Biochemist: The target is a DksA C4-type domain-containing protein from Caballeronia: MKPAYEEFLIGAYPTIYHALKPRLPDGERFECGDGWYGIVEELSAELEVIARAGGRNRFNVLQVKEKLAALRVYFDRPAPQKAIALVDAAIDRSRVTCELCGAPGELSRYREGWLKTLCGKCATEARTQAKARSPSKAGL

The starting nanobody, numbered sequentially along its chain, is: QVQLVESGGGLVQAGGSLRLSCAASGFDSEPSLMAWYRQAPGKEREWVAAILIDLNRIKYADSVKGRFTISRDNAKNTVYLQMNSLKPEDTAVYYCYVAPGNGYWGQGTQVTVSA

Modelled complex:
Amino acid sequence: MKPAYEEFLIGAYPTIYHALKPRLPDGERFECGDGWYGIVEELSAELEVIARAGGRNRFNVLQVKEKLAALRVYFDRPAPQKAIALVDAAIDRSRVTCELCGAPGELSRYREGWLKTLCGKCATEARTQAKARSPSKAGL
Amino acid sequence: QVQLVESGGGLVQAGGSLRLSCAASGFDSEPSLMAWYRQAPGKEREWVAAILIDLNRIKYADSVKGRFTISRDNAKNTVYLQMNSLKPEDTAVYYCYVAPGNGYWGQGTQVTVSA
Repeated sequence: MKPAYEEFLIGAYPTIYHALKPRLPDGERFECGDGWYGIVEELSAELEVIARAGGRNRFNVLQVKEKLAALRVYFDRPAPQKAIALVDAAIDRSRVTCELCGAPGELSRYREGWLKTLCGKCATEARTQAKARSPSKAGL
Repeated sequence: QVQLVESGGGLVQAGGSLRLSCAASGFDSEPSLMAWYRQAPGKEREWVAAILIDLNRIKYADSVKGRFTISRDNAKNTVYLQMNSLKPEDTAVYYCYVAPGNGYWGQGTQVTVSA
């Protein structure tokens, strides 16, 4: 996500995100597109409440990313069943939400071996950009 | 060049009010985030309040909720923090943070609340 979204999420939900680090120097802390911001924020608000109530058994988030066209959220330890259920619901929402813009989306193949959940507009634009990167394979 | 100019700090008695301002200039694009942080002596910098501009989201730290109000002037790229019902524990250096992409920090303005 863009830095502004990441800073807001970490600032607003500090209990669950205090240990969230980029995997690479200068890398993203939320390794997914901006279109899932609403899904992630709603999930974050609910998880923050659960984690604050946990006291000495509180969990935190170690990783947030896209994998195989869906959201993934990983904890540092086993989380309460309520938190797991909320993550599962957020994953289900991500499968029907465009990762890039947040509009309704579906599973799309935008280049060989790459899957994303995209709306029609974002899928078309992604395919156009993939063809431009491979001019020797320009299809007429 | 990016510039952040903070103002409005000072000394005030407990129960008083201050209004902080941060004028941001020199960005190539509209800011996405405007926020206030504070740092008391010997403590880590803490998040106080933020506006996520493009999504119109405002949030406050629990310690200031109901007493502080963050706002902005779109035309001037200026963010404000209205601080009411001030307490001695609000004593800190207050920093403006503004992000179009990468974030920029102001130099800080001192707020001192006396008993």

Structural biologist: All the structures and changes in binding here are computed predictions, and none is confirmed by measurement.

Biochemist: What does L33F in CDR1 do?

Structural biologist: It is predicted to diminish binding, so the starting design remains our template, the best design so far. The binder's Leu33 rests against the target's helical residues Ala4 and Phe8. Phenylalanine keeps both and also reaches Glu7, so the contacts alone don't explain the decline. The rigid ring may simply fit less comfortably.

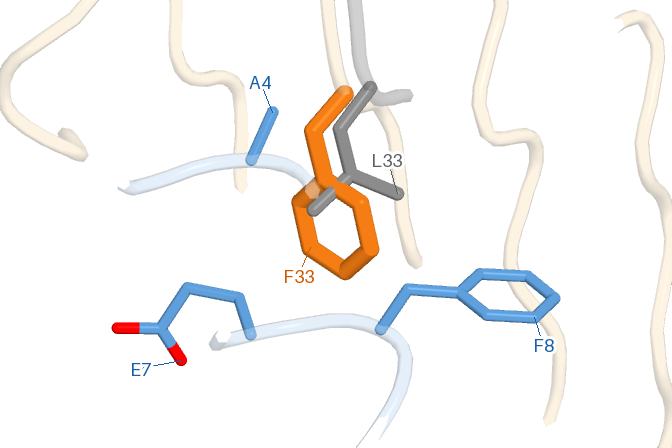
L33F is shown with the old side chain in gray, the new one in orange, and target residues Ala4, Glu7 and Phe8 in blue. Each close-up shows one of several predicted models, with close polar atoms joined by dashes; a bond that most other predictions lack is treated as absent in the text.

Biochemist: How about L52P in CDR2?

Structural biologist: Computed binding goes down sharply. The template's Leu52 nestles among the target's Ala4, Tyr5, Phe8 and Tyr37, a largely aromatic patch that suits a hydrophobic side chain. With proline, the nanobody has no reliable placement on the target. Proline probably fills less of that space and may also distort the loop.

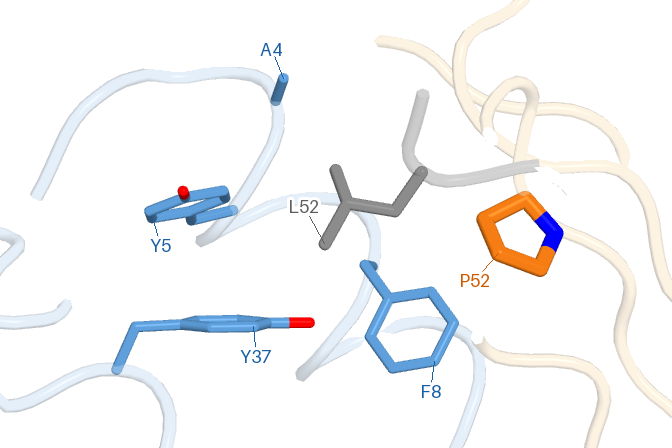
L52P is shown with target residues Ala4, Tyr5, Phe8 and Tyr37.

Biochemist: And K59M, further along CDR2?

Structural biologist: That mutant is far less likely to bind, by the model. The binder's Lys59 lies against the target's Phe8, Ala12 and Tyr13, whereas the methionine version gives no trustworthy complex. Methionine ought to mimic lysine's hydrocarbon stem, so the charged tip may matter, although those contacts don't reveal why.

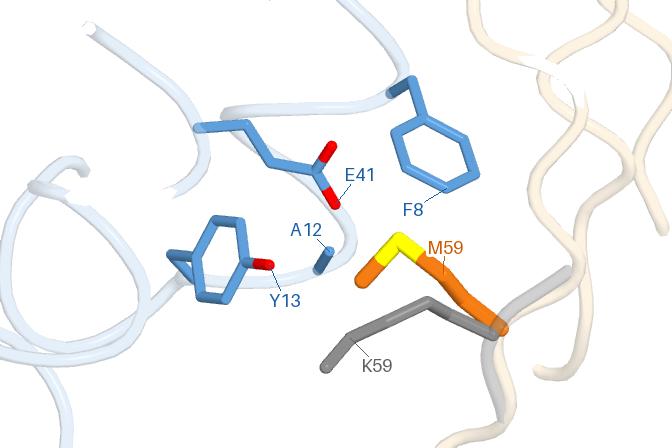
K59M is laid onto the template's pose, beside target residues Phe8, Ala12, Tyr13 and Glu41.

Biochemist: What happens with L55D in the same loop?

Structural biologist: It comes out far behind in the prediction. Leu55 of the binder covers the target's Tyr5 and Tyr37, and with aspartate the model cannot settle on a bound arrangement. A short, charged side chain is probably a poor partner for those rings, since burying it means stripping away water.

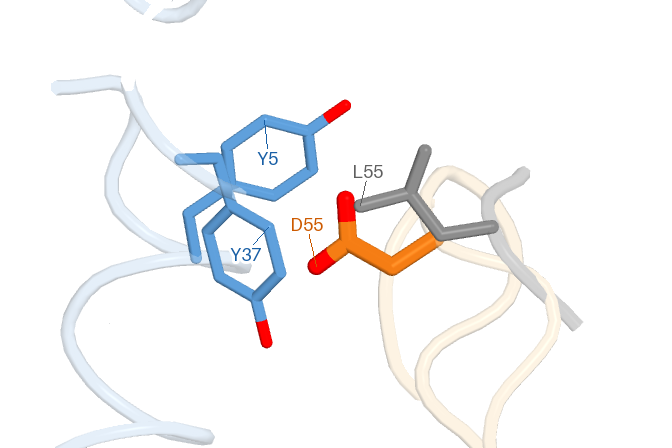
L55D is overlaid on the template's pose, with target residues Tyr5 and Tyr37.

Biochemist: Turning to CDR3, how does G101N fare?

Structural biologist: Computed binding is about the same, and the template keeps Gly101. Glycine only grazes the target's Pro3, and asparagine does likewise. The added polar side chain seems to find no useful partner at this edge of the interface.

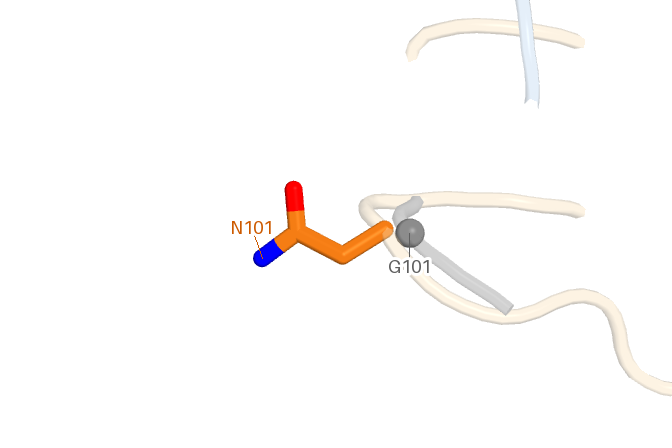
G101N is shown with no target residue near enough to draw.

Biochemist: What about Y97F, also in CDR3?

Structural biologist: It comes out level in the prediction, so Tyr97 stays. Either ring sits against the target's Glu7. Since the edit removes only a hydroxyl, that group appears to contribute little to the contact.

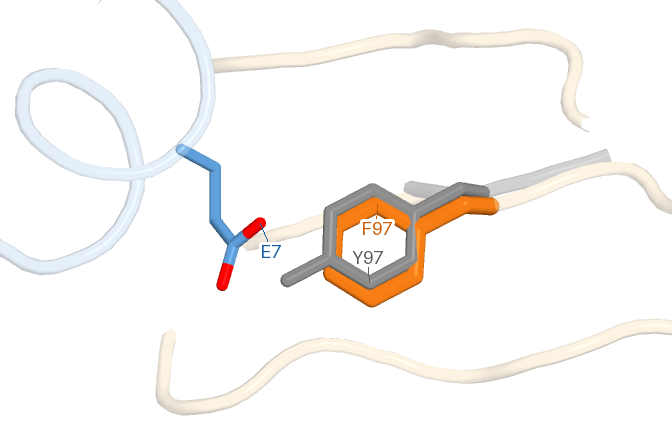
Y97F is shown beside the target's Glu7.

Biochemist: What does S32E in CDR1 do?

Structural biologist: It is predicted to boost binding, and this mutant becomes the template. The binder's Ser32 only brushes the target's Lys2 and Ala4, while Glu32 forms a salt bridge with Lys2, in a loop just before the helix. The longer reach and negative charge probably turn a marginal contact into a useful one.

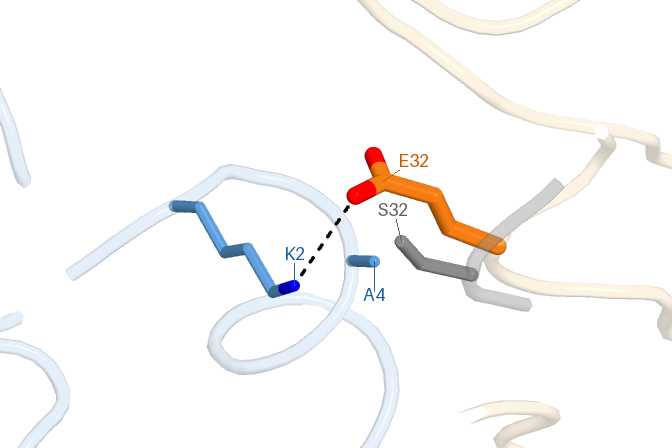
S32E is shown with target residues Lys2 and Ala4.

Biochemist: With Glu32 in place, what about D54E in CDR2?

Structural biologist: That is a poorer predicted binder, so we keep Asp54. Aspartate makes a salt bridge with the target's Lys2, and it both touches and hydrogen-bonds to the target's Tyr5. Glutamate preserves the bridge but loses the interactions with Tyr5. Its extra methylene likely moves the carboxylate away from the spot where it can serve both partners.

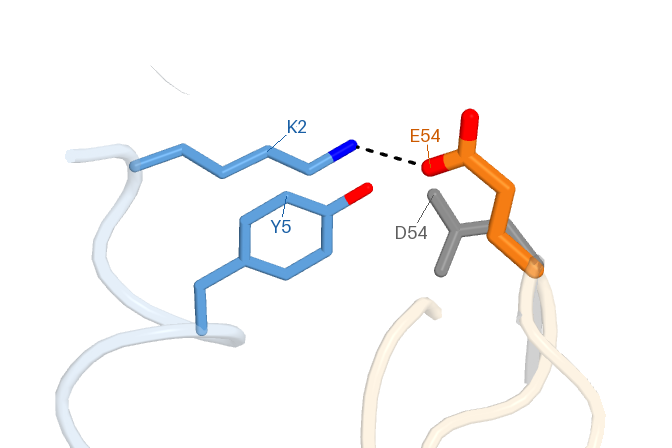
D54E is shown with target residues Lys2 and Tyr5.

Biochemist: How does P100A in CDR3 compare?

Structural biologist: It is about as likely to bind as the template, by the model, and is not carried forward. Neither residue holds a steady contact with the target. Elsewhere, the binder's Ala99 gains packing against the target's Ala4, while the binder's Leu33, Asp54 and Lys59 lose packing against the target's Glu7, Tyr5 and Tyr13, respectively. These shifts may be minor or may offset each other.

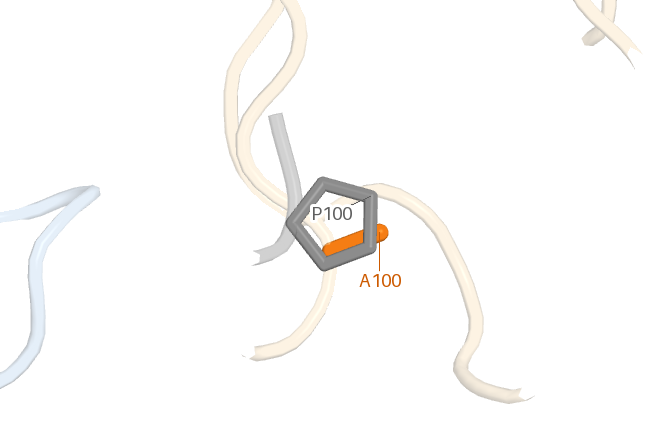
P100A is shown with no target residue close enough to include.

Biochemist: And N102D, in that loop too?

Structural biologist: Predicted binding is essentially unchanged, so Asn102 remains. Neither asparagine nor aspartate engages the target consistently. Unlike the binder's Glu32, this new negative charge has no target partner, which may be why it adds nothing.

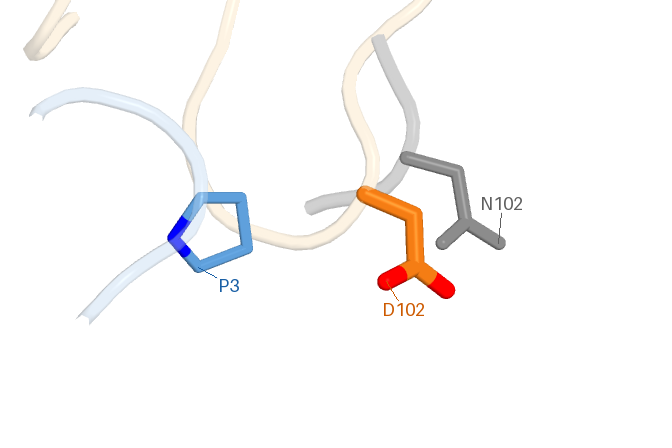
N102D is shown with the target's Pro3.

Biochemist: Back in CDR2, what comes of R57P?

Structural biologist: It is predicted to diminish binding greatly. The template's Arg57 leans on the target's Phe8 and forms a salt bridge with its helical Glu41. The proline mutant cannot be positioned with any confidence. Proline has neither arginine's reach nor its charge, and it might strain the backbone as well.

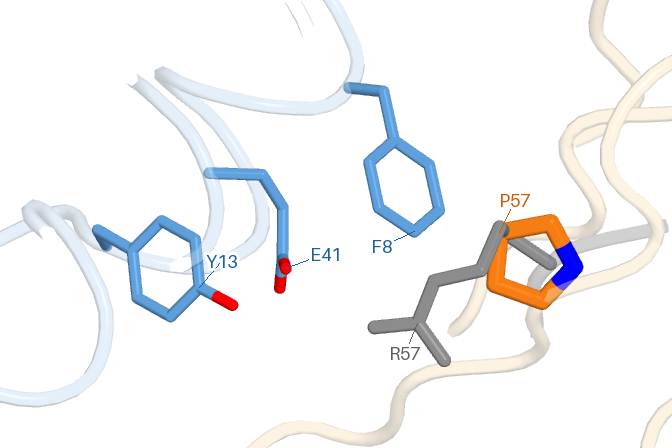
R57P is shown with target residues Phe8, Tyr13 and Glu41.

Biochemist: What about A99L in CDR3?

Structural biologist: Computed binding goes up, and Leu99 joins Glu32 in the template. Alanine has no lasting contact there, but leucine reaches Pro3, Ala4 and Glu7 at the start of the target's helix. It probably helps by covering nonpolar surface, which can include the hydrocarbon part of a glutamate.

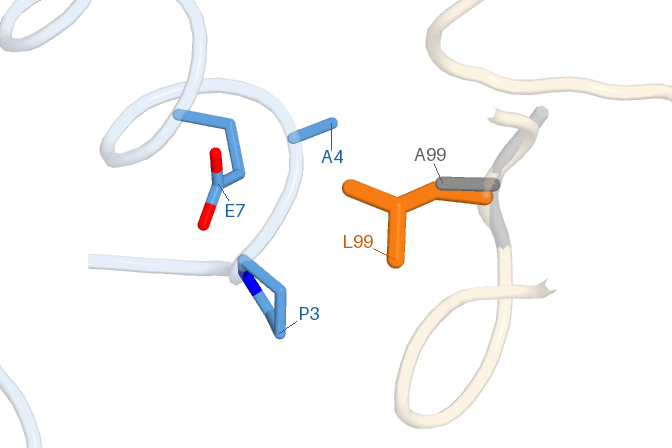
A99L is shown with target residues Pro3, Ala4 and Glu7.

Biochemist: On that template, how does R57Y in CDR2 do?

Structural biologist: It is a much poorer predicted binder, so Arg57 stays. Tyrosine keeps the contact with the target's Phe8 and adds one with the target's Tyr37, but the salt bridge to Glu41 disappears. Both proline and tyrosine remove the positive charge, which suggests that this pairing matters more than extra aromatic packing.

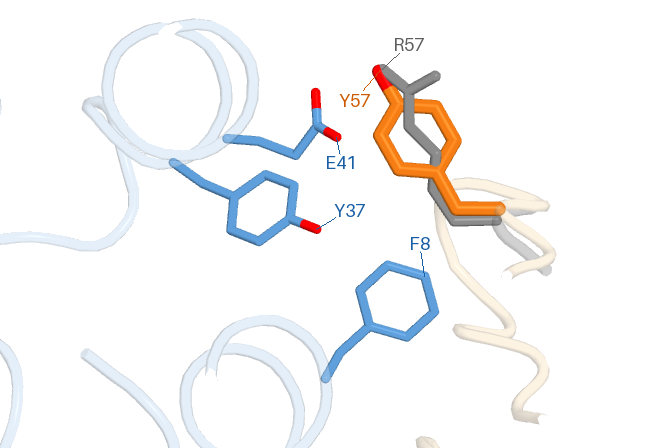
R57Y is shown with target residues Phe8, Tyr37 and Glu41.

Biochemist: What does the model make of L52M?

Structural biologist: The mutant comes out far behind in the prediction. Methionine at this CDR2 position still meets the target's Tyr5, Phe8 and Tyr37, but it loses leucine's contact with Ala4. That is a small difference for so large a drop. I would infer that leucine's branched shape fits the patch in a way that a flexible, unbranched chain cannot.

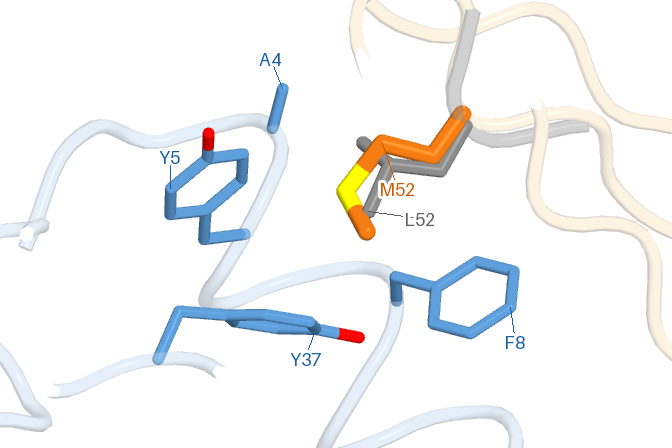
L52M is shown with target residues Ala4, Tyr5, Phe8 and Tyr37.

Biochemist: And L55I nearby?

Structural biologist: Computed binding holds roughly steady, and the template retains Leu55. Leucine touches the target's Tyr5 and Tyr37, while isoleucine touches only Tyr37. Taken with the aspartate mutant, this suggests that the position needs hydrophobic character but allows some freedom of shape.

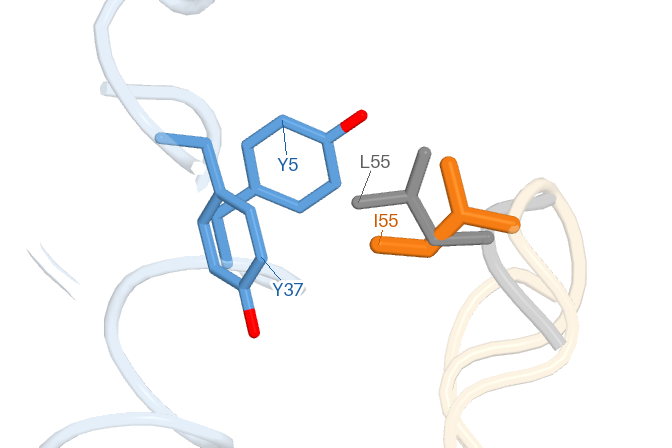
L55I is shown with target residues Tyr5 and Tyr37.

Biochemist: How about I53V, again in CDR2?

Structural biologist: It is a comparable predicted binder, so Ile53 is kept. Although the position lies between the binder's Leu52 and Asp54, neither isoleucine nor valine makes a persistent contact with the target. Trimming one carbon there apparently matters little.

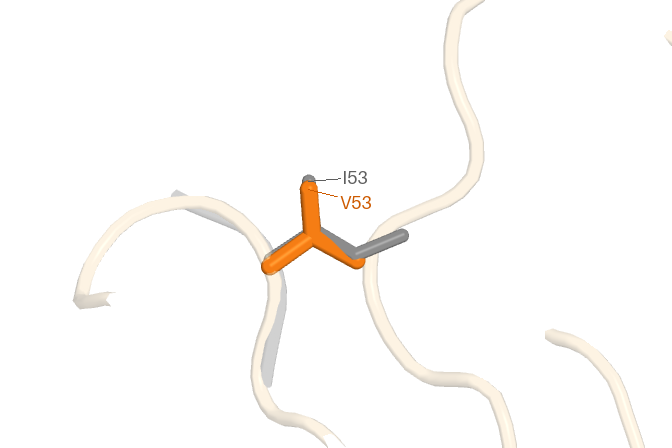
I53V is shown with no target residue within drawing range.

Biochemist: What happens with L99Y in CDR3?

Structural biologist: Computed binding goes down steeply, and Leu99 stays. Tyrosine still lies against the target's Pro3 and Ala4 but gives up Glu7. The binder's Leu33 also loses its contact with Ala4, and the binder's own Tyr37, in the framework, loses a hydrogen bond to Glu7. The ring may be bulky enough to disturb its neighbors, so alanine seems too small here and tyrosine too large.

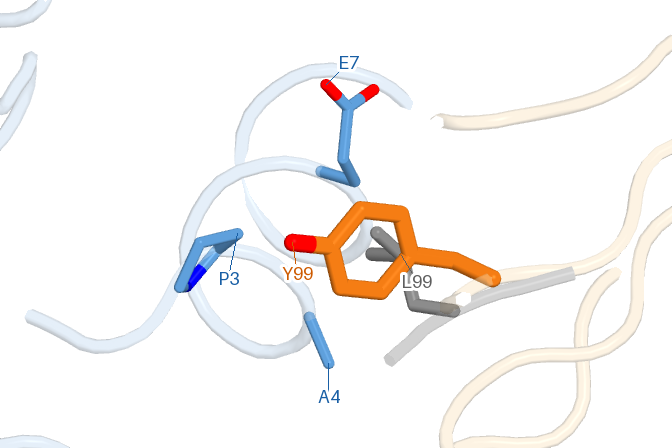
L99Y is shown with target residues Pro3, Ala4 and Glu7.

Biochemist: What about L52Y in CDR2?

Structural biologist: By the model, it is much less likely to bind, and the template is unchanged. Where leucine fits among the target's Ala4, Tyr5, Phe8 and Tyr37, tyrosine yields no dependable bound structure. Crowding is a plausible cause. With proline and methionine also far behind, the site appears selective for both size and shape.

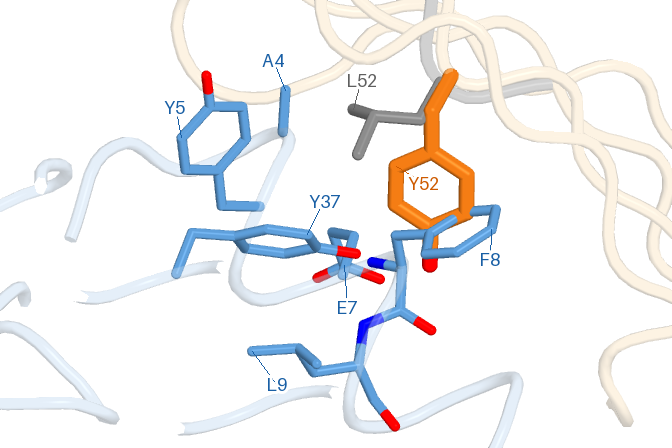
L52Y is laid onto the template's pose, among target residues Ala4, Tyr5, Glu7, Phe8, Leu9 and Tyr37.

Biochemist: Which design is best overall?

Structural biologist: The S32E/A99L mutant comes out far ahead of the starting design in the prediction, with moderate confidence in its modelled interface. Its sequence is: QVQLVESGGGLVQAGGSLRLSCAASGFDSEPELMAWYRQAPGKEREWVAAILIDLNRIKYADSVKGRFTISRDNAKNTVYLQMNSLKPEDTAVYYCYVLPGNGYWGQGTQVTVSA

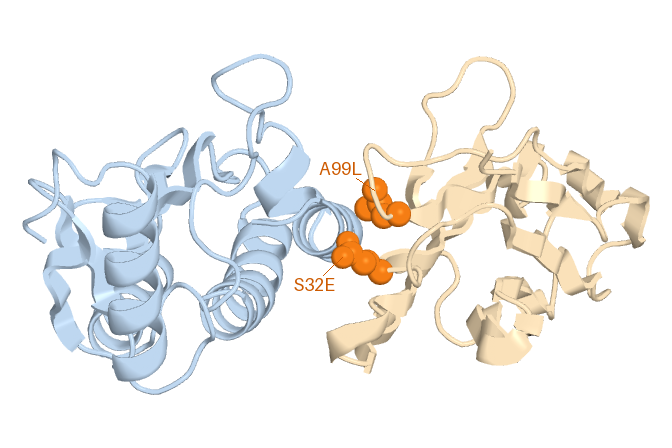
The whole complex is shown with the target in pale blue, the binder in pale orange and the S32E/A99L side chains as orange spheres.

Biochemist: So what does this target want from a binder?

Structural biologist: The predictions favor closely fitted aliphatic side chains over the target's Pro3, Ala4, Tyr5, Phe8 and Tyr37. On the binder, that means leucine at 33, 52 and 99, and leucine or isoleucine at 55. Around that core they favor complementary charges, with Glu32 and the shorter Asp54 pairing with the target's Lys2, and Arg57 with its Glu41. Lysine is preferred to methionine at 59, against the target's Phe8 and Ala12, and either tyrosine or phenylalanine serves at 97, against its Glu7.

Other modelled contacts are untested by any edit: the binder's Tyr37, Trp47, Ala50 and Asp62 meet the target's Glu7, its Gly11 and Ala12 pair, its Phe8 and its Arg52, respectively. The edits at binder positions 53, 100, 101 and 102 make little predicted difference.

The predictions argue against aromatic rings at binder positions 33, 52, 57 and 99, proline at 52 or 57, and a negative charge at 55. Even conservative edits such as L52M and D54E are disfavored, apparently because those side chains must fit several target residues at once.